Side-chain changes in an antibody Fv against endoribonuclease L-PSP

The target, endoribonuclease L-PSP from Actinomycetes: MEERIGYSRAVRVDSTLYVSGTATVDTDGKVVGQDTYEQAQYAFEKVDAVLGQAGYTRADAVMVRIYLADGADFEQAMQAYSEAYGAAKPAISVLNVLPFGLPGMLLEVELTAVRDDRGAERA

The starting antibody Fv: VH: QVQLVQSGAEVKKPGASVKVSCKAFGYTFPFHLMHWVRQAPGQGLEWVGWIMNSEGLTNYAQKFQGRVTMTRDTSISTAYMELSRLRSDDTAVYYCARRKGLDPALEIWGQGTMVTVSS VL: DIQMTQSPSSVSASVGDRVTIACRASESIRTYLNWYQQRPGKAPQLLIYAASNLQSGVPSRFSGSGSGTDFTLTINSLQPEDFATYYCQQSSSYPFTFGGGTKLEIK

Predicted structure:
């Protein structure tokens, strides 16, 4: 997909990492997770892997955007988010969107991370 | 129910390679980072790196970069860690470990594989 | 790399005592701090995650506290089975790093 339509999994500019929208599908194109919570769990684990490969962790997240399809359970998504990012406390947006192009896909996650000095402030 | 079972102890000479396996049982689904941690005899714990079993993405501690290769075979739910150009200070118990759901803490540990490097 | 300093390196105490183990990070790790127990010849076992959350199945005599750089593991009313080495570990940044361990000896 990345080579076919021309996008990167993540782009780093100085200390800032922009992680592309991360879907709940495996390398075979199958939706992973039976409900919204499990799909969110998979998406956040995938984001963790992308962050780690770039030298970042969840602690470096400054903005998380969560896109929910019709049929997604908002409370399940927020439970998974809170478990994954509650300690980091990034800025967050949660948006309802039209159905994704893959049946059964309930959410997608976009993230921006900054690896600054340890004195960065959180409001 | 979730269990990690590792391959048996290995004895190697300096300069050789070792490949340790870690087979997952239970509900290891489908995308849990598999961490590797080692412990030299009488010493503390040292993180080696992780592999994302579903996609094969890896992240290695700088100390091991260029000597460690982590792989997996998803068809048999098994992760592997290979360490090359072994030195005597690579003598350690090597553990695989899986994190606690979405929390980065390491909840499920294999029993450990002793790797002894001696001339 | 974030250095994790544990103190004391060893402690000897009696059954029923209260024991505290300190862990200090070289920079803020917020609450990304975990505690493990390792009995002789065994793999580590998770006790506390995210600084203060007790792992399922772990006795309530264990507790964790702290944030930022200073953390404490407390064992109230020490039991014979608590003879082990205890490690703290940060998961705030790569590489993940462990404290040097605290060996608890029970008389």
């Amino acid at each position: 997909m990345e080579e076919r339509i021309g996008y990167s999994r993540a782009v780093r500019v100085d200390s800032t990492l922009y992680v592309s929208g991360t879907a709940t599908v495996d390398t075979d194109g199958k939706v992973v997770g039976q409900d919204t919570y499990e799909q969110a769990q998979y998406a956040f684990e995938k984001v963790d892997a992308v962050l780690g490969q770039a030298g970042y962790t969840r602690a470096d997240a400054v903005m998380v955007r969560i896109y929910l399809a019709d049929g997604a359970d908002f409370e399940q998504a927020m439970q998974a988010y809170s478990e994954a990012y509650g300690a980091a406390k990034p800025a967050i947006s949660v948006l309802n969107v039209l159905p994704f192009g893959l049946p059964g896909m309930l959410l997608e996650v976009e993230l921006t991370a900054v690896r600054d000095d340890r004195g960065a402030e959180r409001a | 129910q979730v269990q990690l079972v590792q391959s048996g102890a290995e004895v190697k000479k300096p300069g050789a390679s070792v490949k340790v396996s870690c087979k997952a049982f239970g509900y290891t689904f489908p995308f849990h980072l598999m961490h590797w941690v080692r412990q030299a005899p009488g010493q503390g714990l040292e993180w080696v790196g992780w592999i994302m079993n579903s996609e094969g993405l890896t992240n290695y501690a700088q100390k091991f970069q260029g000597r460690v290769t982590m792989t997996r075979d998803t068809s048999i739910s098994t992760a592997y860690m290979e360490l090359s150009r072994l030195r005597s200070d690579d003598t350690a118990v090597y553990y695989c470990a899986r994190r606690k759901g979405l929390d980065p803490a390491l909840e499920i540990w294999g029993q450990g594989t002793m790797v002894t490097v001696s001339s | 790399d974030i250095q994790m300093t544990q103190s004391p390196s060893s402690v000897s105490a009696s059954v029923g005592d209260r024991v505290t183990i300190a862990c200090r990070a070289s920079e803020s790790i917020r609450t990304y701090l975990n505690w493990y127990q390792q009995r002789p010849g065994k793999a580590p076992q998770l006790l506390i995650y995210a600084a203060s959350n007790l792992q399922s199945g772990v006795p309530s005599r264990f507790s964790g506290s702290g944030s930022g750089t200073d953390f404490t593991l407390t064992i109230n009313s020490l039991q014979p089975e608590d003879f082990a080495t205890y490690y703290c570990q940060q998961s705030s940044s790569y590489p993940f790093t462990f404290g040097g361990g605290t060996k608890l000896e029970i008389k």

All structures and outcomes here were computed, not measured. Binder residues carry H: or L: for the heavy or light chain, and target residues have no prefix. Numbering is sequential along each chain, rather than by an antibody scheme.

The site centred on a target helix bearing Gln41, Glu45, Lys46, Asp48, Ala49 and Gly52. The heavy chain lay along it, with H:Leu102 also reaching Ala80 and Ala84 on a neighbouring helix. The light chain met the surface around Thr57, Ala59 and Ala88. Each trial altered the parent, meaning the best design so far, and was compared with it.

Trial 1 made the change L:Y94K in CDR-L3, where the tyrosine rested against Gly52, Tyr56 and Thr57. The variant was predicted to bind more weakly. It could not be placed reliably, so its contacts were unknown, but a flexible, charged lysine was probably a poor substitute for the broad tyrosine side chain.

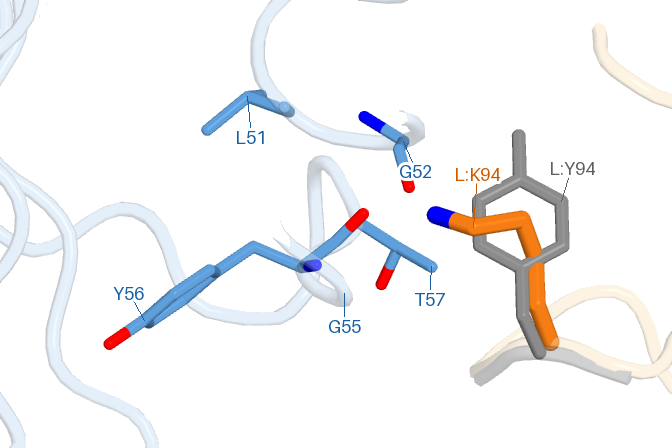
L:Y94K is laid onto the parent's pose near Gly52, Tyr56 and Thr57, with the old side chain gray, the new one orange and target residues blue. These views use one predicted model apiece and draw its polar contacts as dashes; the discussion ignores those that don't recur across predictions.

Trial 2 tested H:E55Y in CDR-H2. The glutamate touched Thr27 and formed a salt bridge with Lys46. This change was predicted to impair binding. No dependable structure emerged, though losing the negative charge beside Lys46 was a plausible cost.

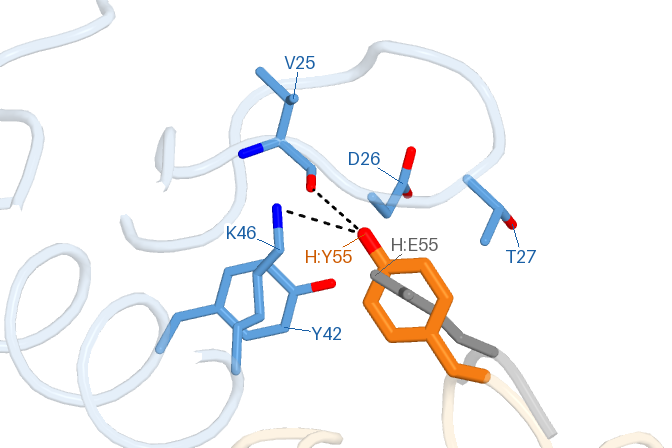
H:E55Y is shown with Thr27, Tyr42 and Lys46.

Trial 3 introduced H:L33F in CDR-H1, where leucine only grazed Glu45, Asp48 and Ala49. It was predicted to strengthen binding, and the variant became the parent. The phenylalanine packed against those same residues, suggesting that its ring filled room left beside the small Ala49. Elsewhere, H:Glu55 gained a hydrogen bond to Tyr42, while H:Arg99 lost its salt bridge with Glu45.

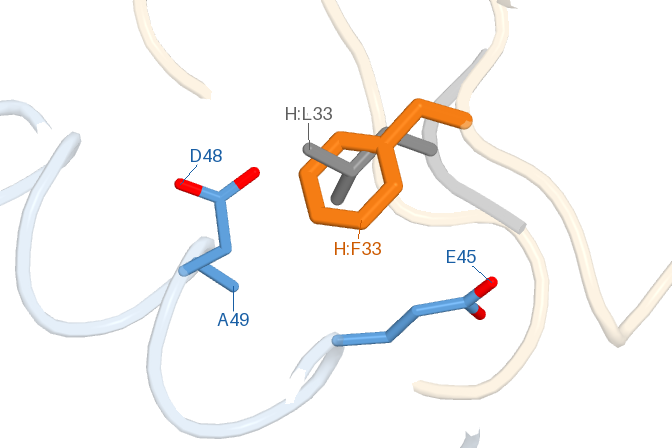
H:L33F is shown with Glu45, Asp48 and Ala49.

Trial 4, H:F31K, replaced a CDR-H1 phenylalanine that lay against Val32. The change was predicted to be helpful and was carried forward. The lysine formed a salt bridge with Glu38, and L:Tyr32 picked up packing against Ala88. With an acidic residue within reach, a positive charge apparently offered more than a hydrophobic ring.

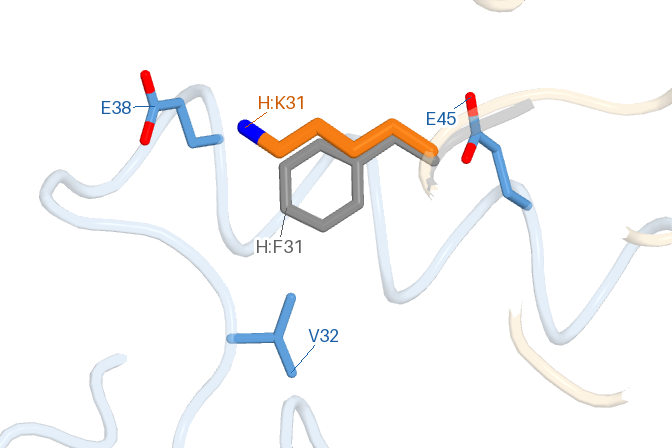
H:F31K is shown with Val32, Glu38 and Glu45.

Trial 5 made H:E55V. In this parent, the glutamate hydrogen-bonded to Tyr42 and lay against Lys46, pairing with its charge. The variant was predicted to bind much more weakly, and its placement was uncertain. Both valine and the earlier tyrosine lacked a carboxylate, which pointed to a need for the charge. Valine also had no polar group to offer in its place.

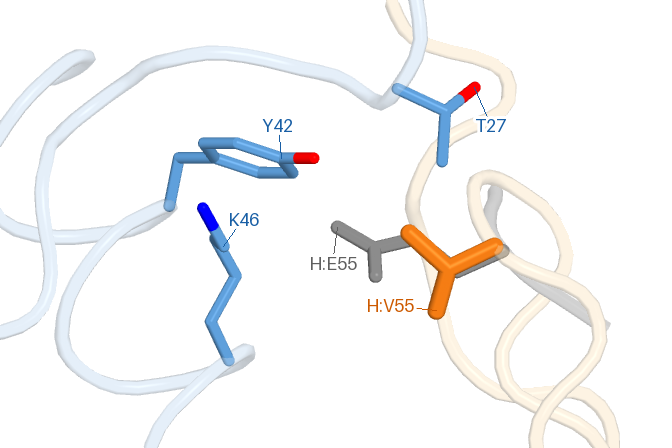
H:E55V is shown with Thr27, Tyr42 and Lys46.

Trial 6 tested L:F96L in CDR-L3, where the ring only brushed Thr57. This was predicted to be harmful. Leucine made no consistent contact with the target, although Arg118 gained a salt bridge with L:Glu27 and a hydrogen bond with L:Ser92. The contacts did not explain the result; the ring may have supported neighbouring binder residues.

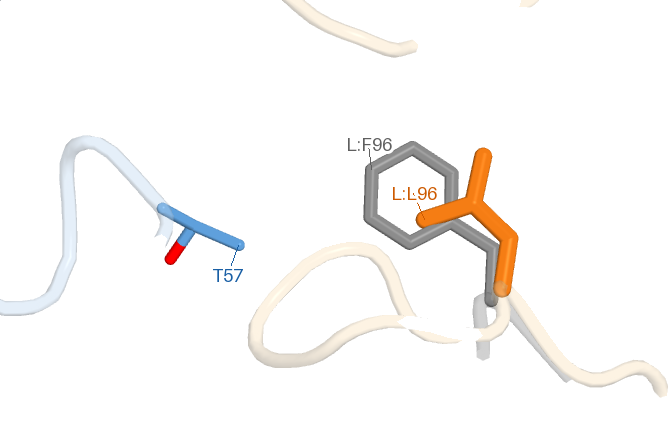
L:F96L is shown with Thr57.

Trial 7 introduced H:N59I in CDR-H2. The asparagine sat against Gly52 and hydrogen-bonded to its backbone. The change was predicted to weaken binding greatly. Isoleucine touched Gly52 and Gln53 but could not make that bond, and L:Tyr94 lost its packing against Tyr56. Glycine leaves the backbone accessible, and a polar partner for it seemed to matter more than added hydrophobic contact.

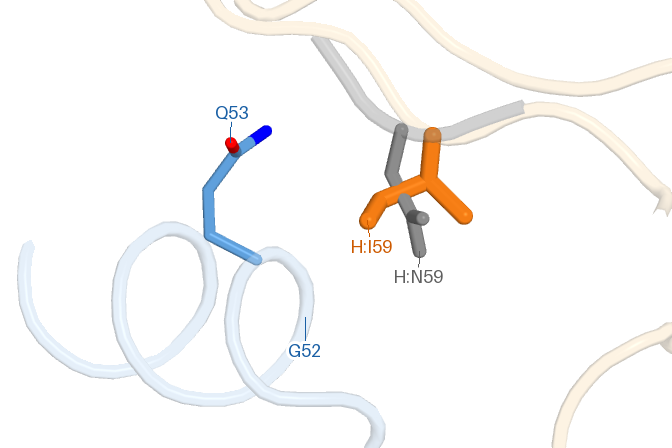
H:N59I is shown with Gly52 and Gln53.

Trial 8, L:Y32L, altered a CDR-L1 tyrosine that covered Ala59, Ala87 and Ala88 and hydrogen-bonded to the Ala88 backbone. The variant was predicted to bind more weakly. Leucine still met Ala59 and Ala87 but no longer engaged Ala88, probably because it lacked the tyrosine's reach and hydroxyl.

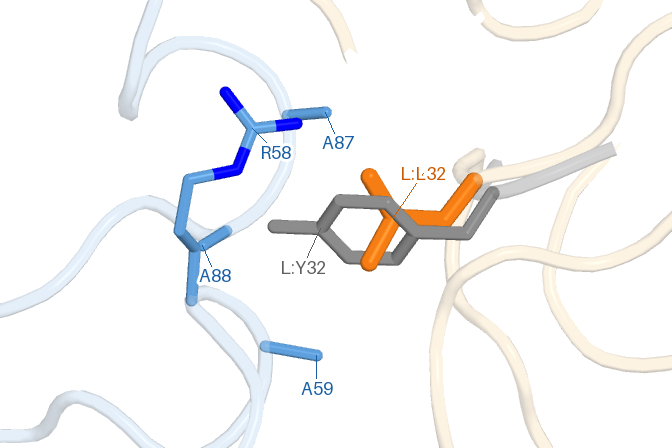
L:Y32L is shown with Ala59, Ala87 and Ala88.

Trial 9 made L:Y94F, removing only the hydroxyl from the tyrosine against Gly52, Tyr56 and Thr57. This was predicted to impair binding severely, and no trustworthy pose was obtained. The result implied a role for the hydroxyl, but the parent showed no hydrogen bond from it to the target, so the size of the effect remained unexplained.

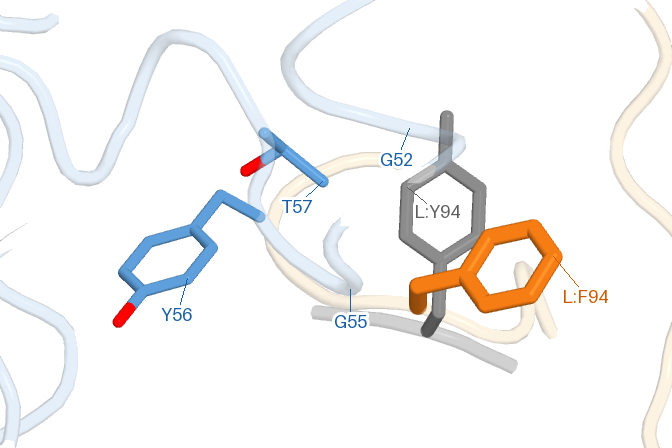
L:Y94F is shown with Gly52, Gly55, Tyr56 and Thr57.

Trial 10 tested H:F33N, replacing the ring that now rested on Glu45 and Ala49. The change was predicted to be very harmful. The complex could not be modelled with confidence, but phenylalanine had now outranked both leucine and asparagine, consistent with a need for a large hydrophobic surface here.

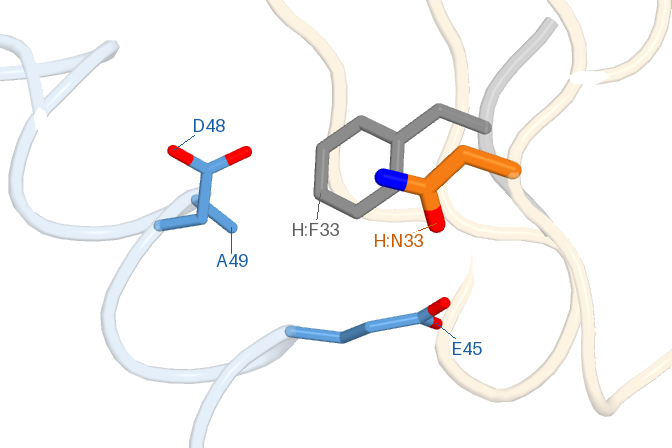
H:F33N is shown with Glu45, Asp48 and Ala49.

Trial 11, L:Y94E, put an acid where tyrosine met Gly52, Tyr56 and Thr57. It was predicted to weaken binding. Glutamate kept only the Gly52 contact, while H:Leu57 lost its packing against Gln53 and H:Asn59 its packing against Gly52. L:Arg30 no longer sat near the like-charged Arg122, but any relief was apparently outweighed by the looser fit.

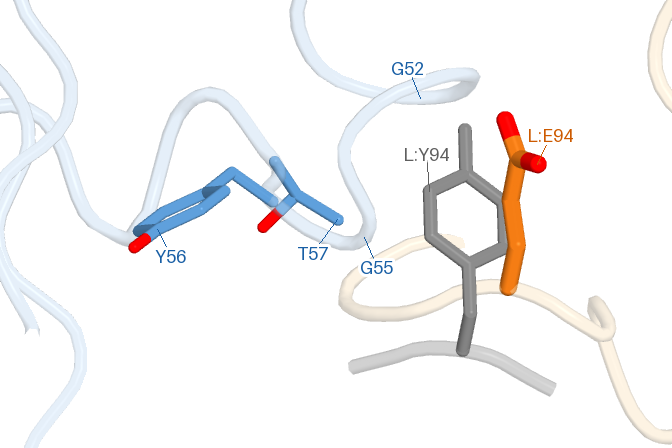
L:Y94E is shown with Gly52, Gly55, Tyr56 and Thr57.

Trial 12 introduced H:G101L in CDR-H3, where glycine scarcely reached Glu45. The variant was predicted to bind much more tightly and became the parent. Leucine packed against Gln41, while Glu45 regained its salt bridge with H:Arg99 and accepted a hydrogen bond from the H:Leu102 backbone. Packing was lost between H:Glu55 and Lys46 and between L:Tyr32 and Ala88. The new side chain probably filled empty space, and replacing a flexible glycine may also have steadied the loop.

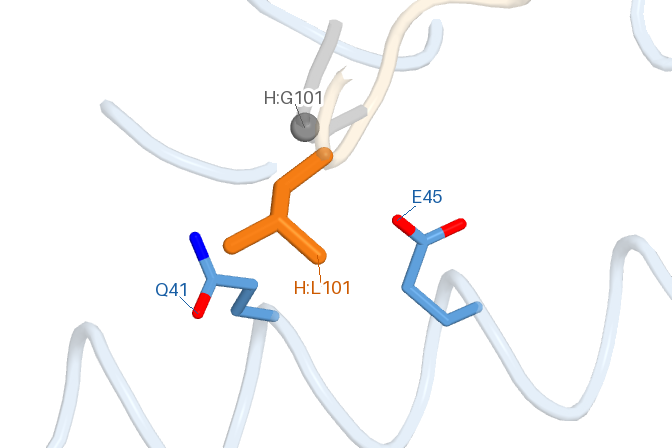
H:G101L is shown with Gln41 and Glu45.

Trial 13 made L:Y94V, with the parent's tyrosine still against Gly52, Tyr56 and Thr57. The change was predicted to impair binding greatly. Valine only skimmed Thr57, and the H:Thr58 backbone lost its hydrogen bond to Gln53. New heavy-chain contacts with Arg9, Asp48 and Ala49 did not compensate. Valine was probably too short, yet the phenylalanine result suggested that size alone was not enough and that the whole tyrosine mattered.

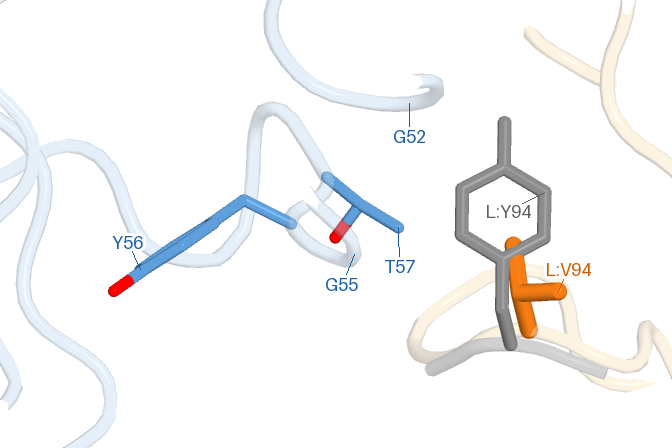
L:Y94V is shown with Gly52, Gly55, Tyr56 and Thr57.

Trial 14 tested H:M52F in CDR-H2, where methionine leaned on Lys46. It was predicted to improve binding and was kept. The ring spread across Glu45, Lys46 and Ala49. H:Lys31 gained contact with Val32 and a hydrogen bond to Gln41, and H:Phe33 again met Asp48. The broader packing seemingly outweighed the loss of the hydrogen bonds from H:Glu55 to Tyr42 and H:Thr58 to Gln53, and of the salt bridge between H:Arg99 and Glu45.

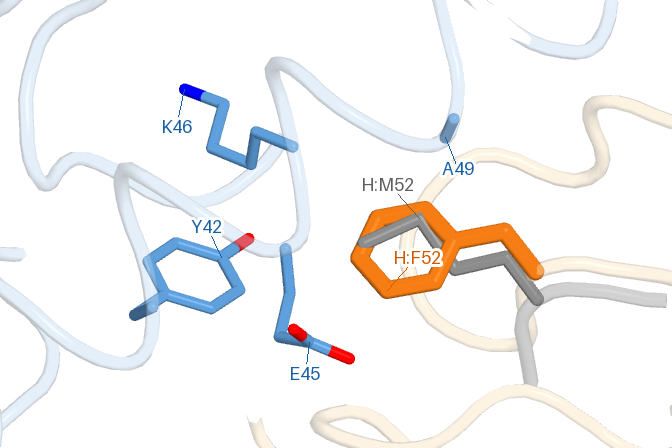
H:M52F is shown with Tyr42, Glu45, Lys46 and Ala49.

The best design overall carried H:F31K/L33F/M52F/G101L with an unchanged light chain. It was predicted to bind much more tightly than the start, and its interface was modelled with confidence.

Its sequence: VH: QVQLVQSGAEVKKPGASVKVSCKAFGYTFPKHFMHWVRQAPGQGLEWVGWIFNSEGLTNYAQKFQGRVTMTRDTSISTAYMELSRLRSDDTAVYYCARRKLLDPALEIWGQGTMVTVSS VL: DIQMTQSPSSVSASVGDRVTIACRASESIRTYLNWYQQRPGKAPQLLIYAASNLQSGVPSRFSGSGSGTDFTLTINSLQPEDFATYYCQQSSSYPFTFGGGTKLEIK

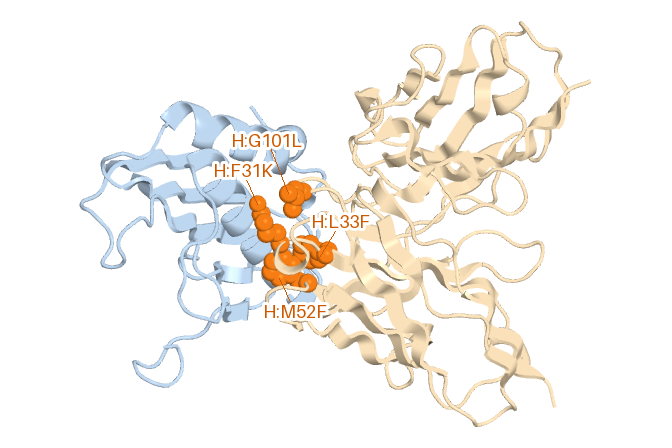
The whole final complex is shown with the target pale blue, the binder pale orange and the side chains of H:F31K/L33F/M52F/G101L as orange spheres.

Against this target, the predictions favored large hydrophobic side chains along the central helix: H:Phe33 and H:Phe52 over Ala49 and its charged neighbours, and H:Leu101 against Gln41 and Glu45. Long charged side chains have carbon stems, so even a polar-looking helix can offer a surface for packing. H:Trp50, H:Leu57 and H:Leu102 also packed at the interface, and H:Arg99 paired with Asp48, but none of these was varied.

Around that core, the predictions favored specific polar groups. These were lysine at H:31, which finally hydrogen-bonded to Gln41 rather than pairing with Glu38; glutamate at H:55, which paired with Lys46 early on and Arg9 at the end; and asparagine at H:59, facing the Gly52 backbone. On the light chain, they favored tyrosine at L:32 and L:94 and phenylalanine at L:96. The changes to avoid were replacing H:Glu55 or H:Asn59 with more hydrophobic residues, putting a small polar residue at H:33, and trimming the light-chain aromatics, even by as little as the hydroxyl of L:Tyr94.